# Minibinder design against a Rotaria replication-associated protein

Target sequence: MEEIRKILPYEFMQRSDKLLQIFQLCQQTIPRTTTTHTDAVVSAWLRDYFRHPKRPKCLVIIGPTSTGKTSFPLSLPGRVCYFKGRLCLNTWSDDARYLVFDDIPWDEFENRNFPSKKDLLSANGAVAVTDKYQPTVTINVIMPSIVLLNPGDEGSLTAIPVTEQEQRQAKYWTKRAVVY

Starting binder, 70 residues: SEEEEREKVIRLAEEAFRLFEDEMSERDKEEVEEILRYLRKPGISLFAFIFSIYLFFSILFKVVEELKRR

Predicted complex (target, then binder):
């Protein structure tokens, strides 16, 4: 069993105040070339959907491949399942901490052999999948996911919805995706 | 310089870790230590650095919230 030391209430308050001061100093020191609304969006997603017990939302990162957008998601703690271009069941693990989908245009998941995007990116639990030369299996998708999009691959994610069906889809992803 | 700014932020993060190190679970300590090692790797983008710093502090603030509930 892990031993957890009790901390006195006054000592706890002093340490909590110091932690906040240190965090503020880090924010002031970090170069501000991209610090605006974007930093707040990513920070909120980490707090609320990567570390939080409630049903996670998908994080969508849009940017050119040369910006390092791939290295960031692969650096997060925990086991990652990384998919580039298409589904590969050999890389799947129910123990994965998070999923990364790279080089898959937003509206092409089904064309790339993935199951329902809603089931996959919304952490809806059991999903049936078939991969080439393998029987259909059930995977348990309950972890957060990150989608990496090149500019131009946003498709319906950023399009103005016109039909009732498009409006329902847009409303769904407004609730289930955080776009960065 | 950016290298000096990153080193300062890393030292501040290490100071923050020491504030609650003894009250953290082994799992949370392992996650924080992994992030600290990542922050010192050469060639990581500024975006990856900033995001990792926010992840680091999100873990520490979670520890603080857990301690409040006892």
């Amino acid at each position: 069993m892990e031993e957890i030391r009790k901390i006195l209430p006054y000592e706890f308050m002093q340490r909590s105040d110091k932690l906040l001061q240190i965090f503020q100093l880090c924010q002031q020191t970090i170069p501000r070339t991209t610090t605006t609304h974007t930093d707040a969006v990513v920070s909120a997603w980490l707090r609320d959907y990567f570390r939080h017990p409630k049903r996670p939302k998908c994080l969508v990162i849009i940017g050119p491949t040369s910006t390092g957008k791939t290295s960031f998601p692969l650096s997060l703690p925990g086991r990652v399942c990384y998919f580039k271009g298409r589904l590969c069941l050999n890389t799947w693990s129910d123990d994965a901490r998070y999923l990364v989908f790279d080089d898959i245009p937003w509206d092409e998941f089904e064309n790339r052999n993935f199951p329902s995007k809603k089931d996959l990116l919304s952490a809806n639990g059991a999903v049936a999948v078939t991969d080439k030369y393998q029987p259909t299996v059930t995977i348990n998708v309950i972890m957060p996911s990150i989608v990496l999009l090149n500019p131009g691959d946003e498709g319906s994610l950023t399009a103005i919805p016109v039909t009732e069906q498009e409006q329902r889809q847009a409303k769904y992803w407004t609730k289930r995706a955080v776009v960065y | 310089s950016e290298e000096e700014e990153r080193e300062k932020v890393i030292r501040l993060a290490e100071e923050a870790f020491r504030l609650f190190e003894d009250e953290m679970s082994e799992r949370d300590k392992e996650e924080v230590e992994e992030i600290l090692r990542y922050l010192r790797k050469p060639g990581i983008s500024l975006f990856a650095f900033i995001f990792s710093i926010y992840l680091f502090f999100s873990i520490l603030f979670k520890v603080v919230e857990e301690l409040k509930r006892r």

The site on the replication-associated protein, whose sequence here may be a single domain, is largely helical. The binder's first helix lies along target Leu19, Ile22, Cys26 and Thr29. Its third helix covers target Phe23, Val42, Leu46 and Phe72, and its second passes target Ser75 and Pro77. All structures and binding effects described here come from computation, not experiment. Each round swaps binder residues in the incumbent, the best design so far, and is judged against it.

Round 1. Glu5, which rests against target Thr29 and Pro31 from the first helix, goes to Asp. The modelled interface is essentially unchanged, and the incumbent stays. The shorter acid keeps Thr29 but loses Pro31, suggesting that the latter contact matters little.

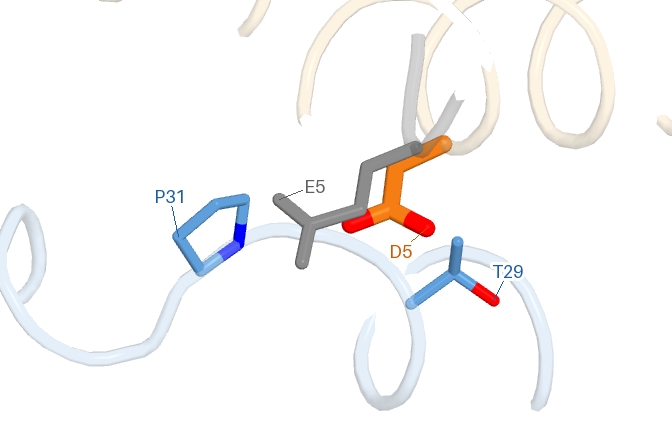
Glu5 to Asp beside target Thr29 and Pro31, with the old side chain gray, the new one orange and target residues blue. Throughout, dashed lines are the polar contacts of just the one model drawn; the discussion ignores those that don't recur across predictions.

Round 2. Two swaps come together: Ala16 to Ile and Lys62 to Ile. Ala16 sits against target Ile22, while Lys62, in the third helix, only grazes target Arg51. The pair is computed to be strongly unfavorable and is dropped. No reliable pose emerges. A branched side chain may not fit where alanine did, but neither swap can be blamed alone.

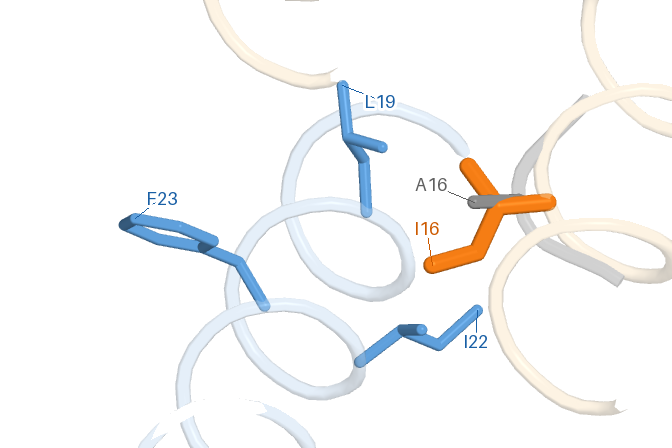
Ala16 to Ile, overlaid on the earlier pose, with target Leu19, Ile22 and Phe23.

Round 3. Glu23 goes to Trp and Ile59 to Tyr. The glutamate forms salt bridges with target Arg5 and Arg15, and the isoleucine has no consistent partner. The computed result is neutral, so neither is kept. Trp23 spreads over target Arg5, Ile7, Glu11, Phe12 and Arg15, and Tyr59 reaches target Arg97. The added packing may merely offset the lost charge pairing.

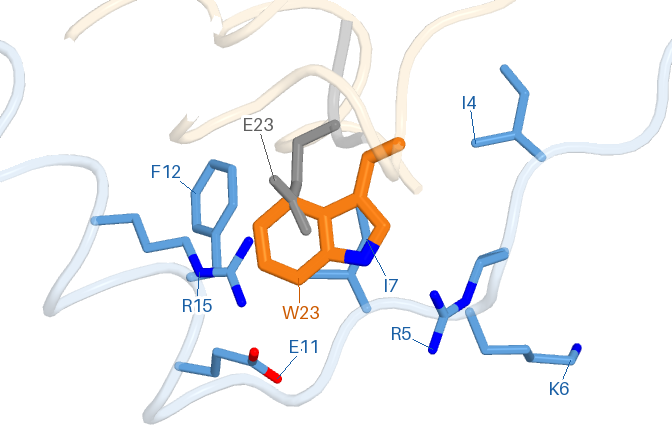
Glu23 to Trp among target Arg5, Ile7, Glu11, Phe12 and Arg15.

Round 4. The swaps are Phe47 to Glu and Leu67 to Phe, both in the third helix. Phe47 nestles among target Val42, Phe72 and Tyr180, and Leu67 touches target Phe12. The modelled interface deteriorates, and the incumbent stands. The variant cannot be placed with confidence. A charge in a hydrophobic patch is a plausible cause, though Phe67 may contribute.

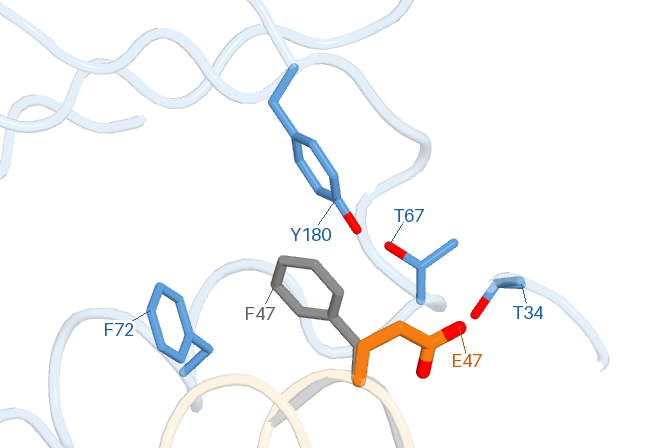
Phe47 to Glu, overlaid on the earlier pose, near target Phe72 and Tyr180.

Round 5. Phe51 to Met changes a third-helix residue that lies against target Val42, Trp45, Leu46, Phe72 and Leu76. The swap is computed to be favorable and enters the incumbent. The binder shifts, bringing Met51 to target Thr158 and Thr174 and pairing binder Glu31 with target Lys171. A flexible hydrophobic chain may be easier to accommodate than a rigid ring, but the movement makes any local explanation uncertain.

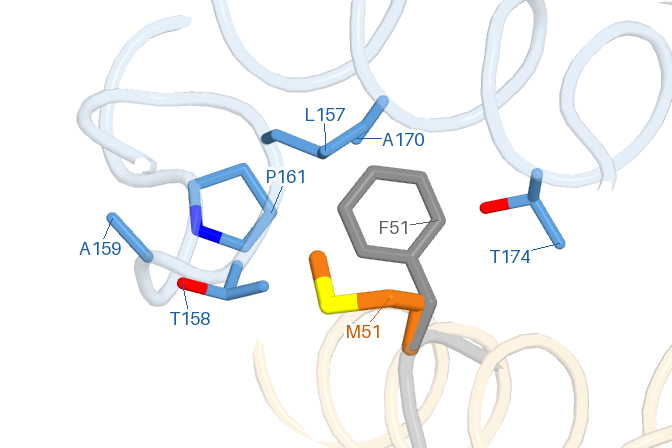
Phe51 to Met, with the old binder overlaid on the new pose, near target Thr158 and Thr174.

Round 6. Val9 goes to Phe and Phe57 to Ile. Val9 touches target Cys26, Thr29 and Ile30, while Phe57 covers target Leu19, Ile22, Phe23 and Cys26. The modelled interface deteriorates sharply, and both are discarded. There is no dependable pose. Crowding at position 9, a cavity at 57, or both could be responsible, even though each side chain stays hydrophobic.

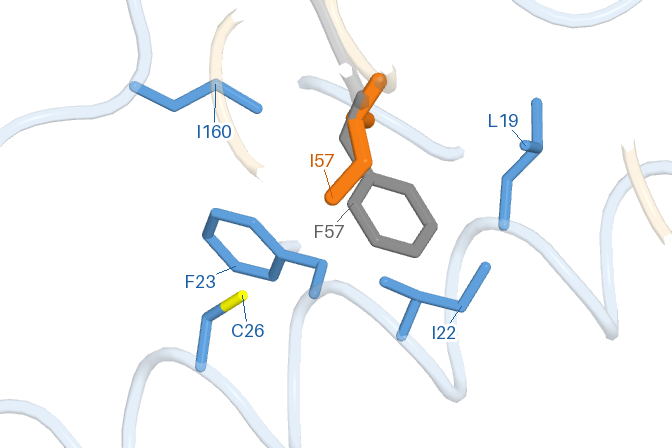
Phe57 to Ile with target Leu19, Ile22, Phe23 and Cys26.

Round 7. Lys62, which has no lasting target contact in the incumbent, becomes Asp. The modelled interface improves, and Asp62 is carried forward alongside Met51. The pose moves again, and both Asp62 and binder Asp28 form salt bridges with target Arg51. Reversing the charge probably turns repulsion from that arginine into attraction, although binder Arg27 now sits near the like-charged target Arg97.

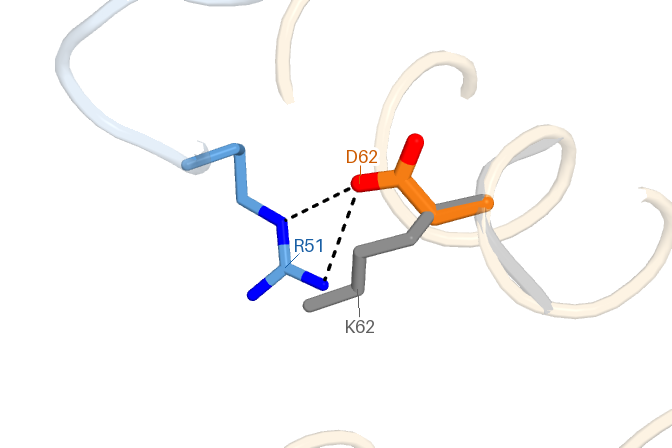
Lys62 to Asp beside target Arg51, with the old binder overlaid on the new pose.

Round 8. Glu5, now touching only target Thr29, goes to Gln. The computed effect is negligible, and Glu5 remains. Gln5 reaches both Thr29 and Pro31 of the target. Taken with round 1, this suggests that neither the charge nor the exact length is critical here.

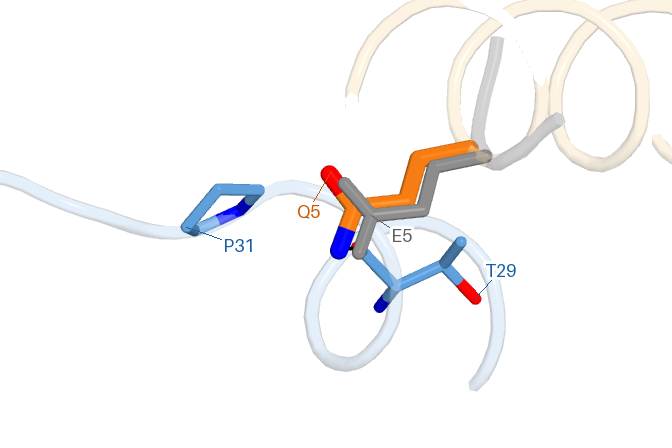
Glu5 to Gln beside target Thr29 and Pro31.

Round 9. Val64 to Ala trims a residue that meets target Phe12 from late in the third helix. The modelled interface holds about level, leaving the incumbent in place. Ala64 only brushes target Phe12, Ser16 and Leu19, so the valine's packing appears to contribute little.

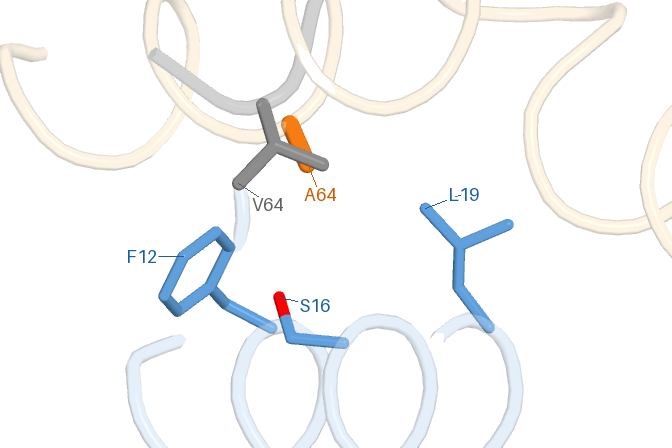
Val64 to Ala near target Phe12, Ser16 and Leu19.

Round 10. Leu55, set in the third helix against target Leu46, Phe50, Arg51 and Pro77, goes to His. This is computed to be unfavorable and is not kept. His55 retains those neighbors except Arg51, while binder Glu31 loses its salt bridge to target Arg97. A polar ring probably suits this mostly nonpolar pocket less well than leucine.

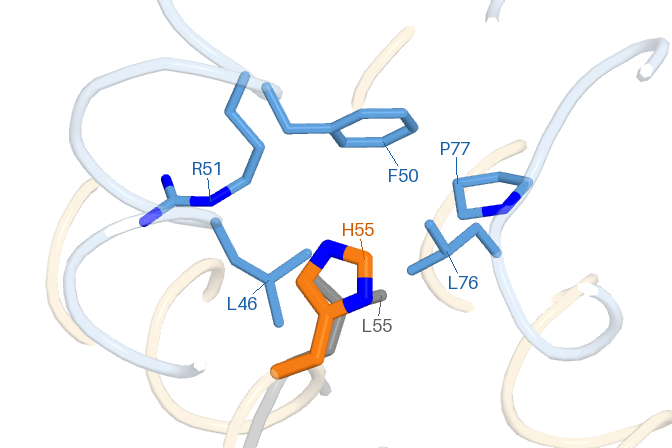
Leu55 to His among target Leu46, Phe50, Arg51 and Pro77.

Round 11. Val9 goes to Glu, and the binder's Leu46 to Asp. The valine lies on target Cys26 and Thr29, whereas the leucine makes no regular target contact. A large deterioration in the modelled interface rules the pair out. The binder moves and Glu9 pairs with target Arg32, but binder Glu5 and Lys8 leave target Thr29, and binder Leu12 leaves target Ile22. The new salt bridge seems a poor exchange for that packing. Asp46, still without a partner, might also disturb the binder's own fold.

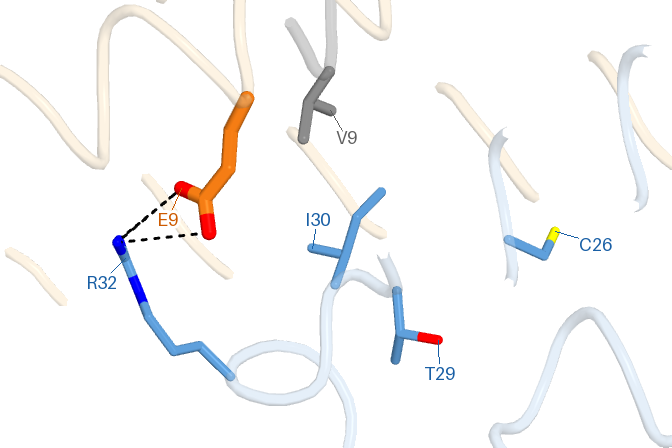
Val9 to Glu with target Cys26, Thr29, Ile30 and Arg32.

Round 12. Phe47 to Glu is combined with Met51 to Phe. Phe47 contacts target Val42, Phe72 and Tyr180, and Met51 by now lies among target Asp39, Val42, Ser43, Leu46 and Phe72. The combination is computed to be unfavorable, so the incumbent is retained. Glu47 finds no stable partner, and Phe51 moves toward the vacated patch, touching target Thr38, Phe72 and Tyr180. Either swap could be costly, as rounds 4 and 5 suggest.

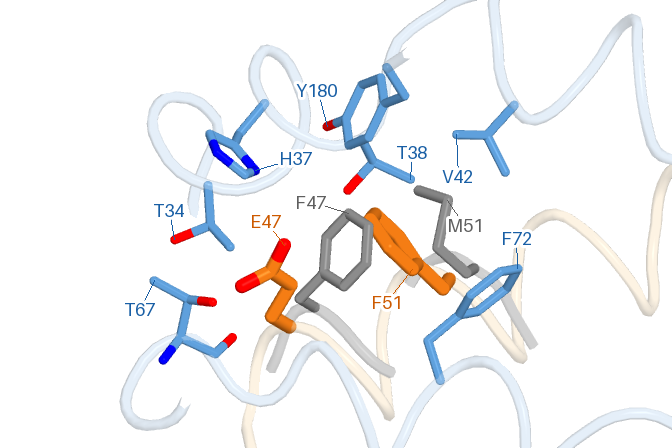
Met51 to Phe and Phe47 to Glu near target Thr38, Val42, Phe72 and Tyr180.

Round 13. Leu55 goes to Gln, again altering the residue against target Leu46, Phe50, Arg51 and Pro77. The modelled interface deteriorates, and leucine stays. Gln55 holds no steady contact, the pose shifts, and binder Asp28 and Glu31 lose their salt bridges to target Arg51. As with histidine, polarity in this pocket is the likely problem.

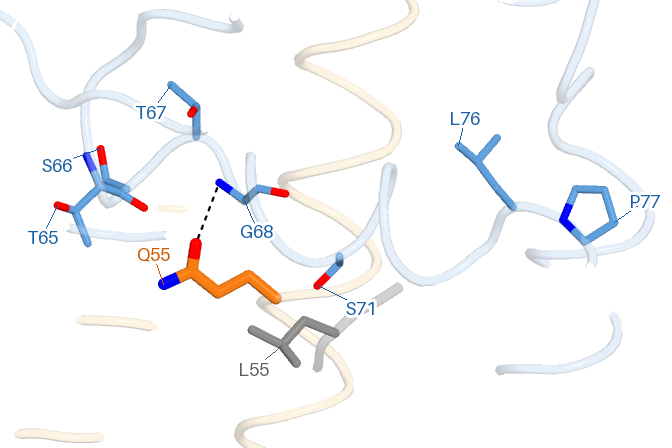
Leu55 to Gln with target Ser71, Leu76 and Pro77.

Round 14. Glu34 to Met replaces a second-helix residue that leans on target Pro77 and hydrogen-bonds to the backbone of target Gly78. The swap is computed to be unfavorable and is set aside. Met34 still meets the proline but makes no such bond, which points to the value of the glutamate's polar tip.

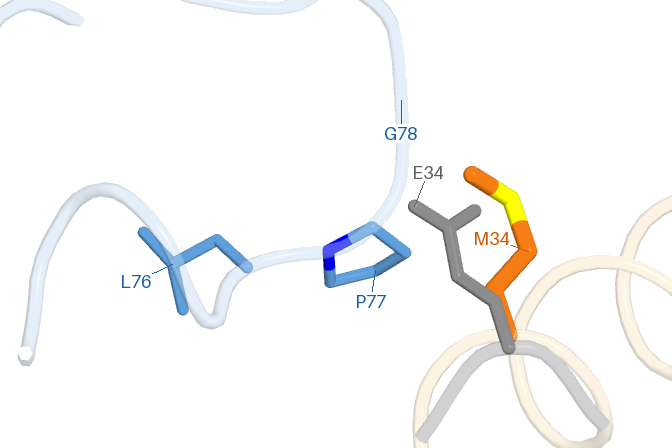
Glu34 to Met beside target Leu76, Pro77 and Gly78.

Round 15. Lys8 and Glu34 each go to Asn. Lys8 rests on target Thr29, and Glu34 engages target Pro77 and Gly78. With both swaps the modelled interface deteriorates, and the incumbent holds. Asn8 scarcely reaches Thr29, Asn34 has no persistent contact, and binder Ile35 comes off Pro77. Asparagine may be too short at either position, but their effects cannot be separated.

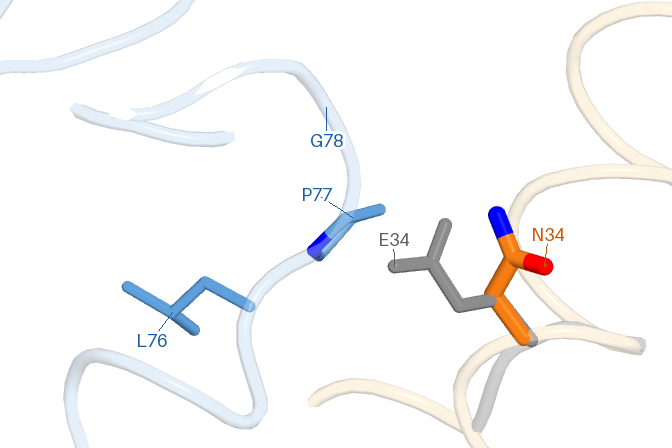
Glu34 to Asn beside target Leu76, Pro77 and Gly78.

Round 16. Glu31 goes to Asp and Tyr38 to Lys, both in the second helix. Glu31 forms salt bridges with target Arg51 and Arg97 and touches target Pro77, while Tyr38 lies on target Ser75. The pair is computed to be favorable, and both swaps are kept. Asp31 retains Arg97 and Pro77 but gives up Arg51. Lys38 keeps Ser75 and hydrogen-bonds to the backbone of target Leu74 and Leu76, and binder Ser45 and Ala48 gain contact with target Ser71. An amine suits exposed backbone carbonyls, which may explain the gain, though neither swap is tested alone.

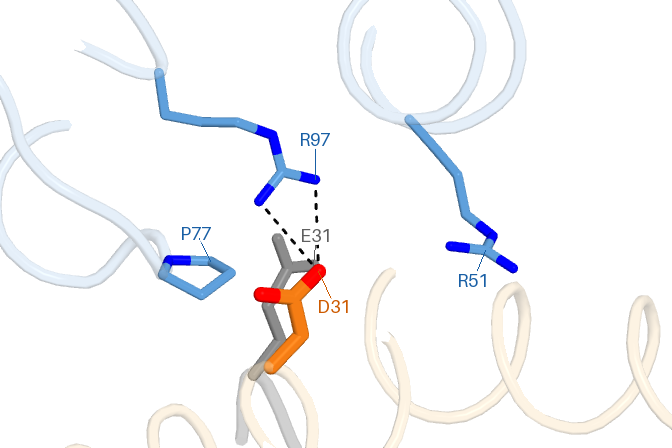
Glu31 to Asp with target Arg51, Pro77 and Arg97.

The best design carries Glu31 to Asp, Tyr38 to Lys, Phe51 to Met and Lys62 to Asp. Its interface is modelled with confidence and is computed to be far more favorable than the starting one.

Final binder: SEEEEREKVIRLAEEAFRLFEDEMSERDKEDVEEILRKLRKPGISLFAFIMSIYLFFSILFDVVEELKRR

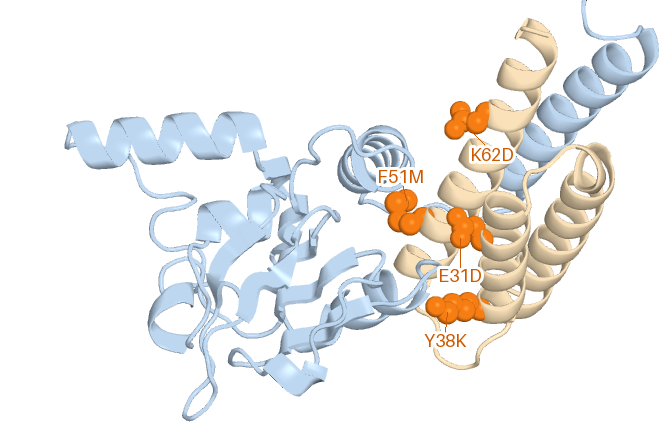
The final complex, with the target pale blue, the binder pale orange and side chains that differ from the start as orange spheres.

For this target, the predictions favor a hydrophobic center with well-placed polar groups around it. The binder's third helix supplies that center, with methionine preferred to phenylalanine at 51 and leucine preferred to polar residues at 55. Binder Val9, Ala16, Phe47 and Phe57 also look worth keeping, although each is changed only in paired swaps.

Around the center, the predictions favor an acid at binder position 62 facing target Arg51, and glutamate at 34 to reach the backbone of target Gly78. Asp31 and Lys38 are favored as a pair along the target's Leu74 to Pro77 stretch and Arg97. Binder positions 5 and 64 tolerate the modest changes tried. The modelled results argue against putting charged or polar groups into the nonpolar patches, resizing closely packed side chains, and giving up existing packing for a new salt bridge.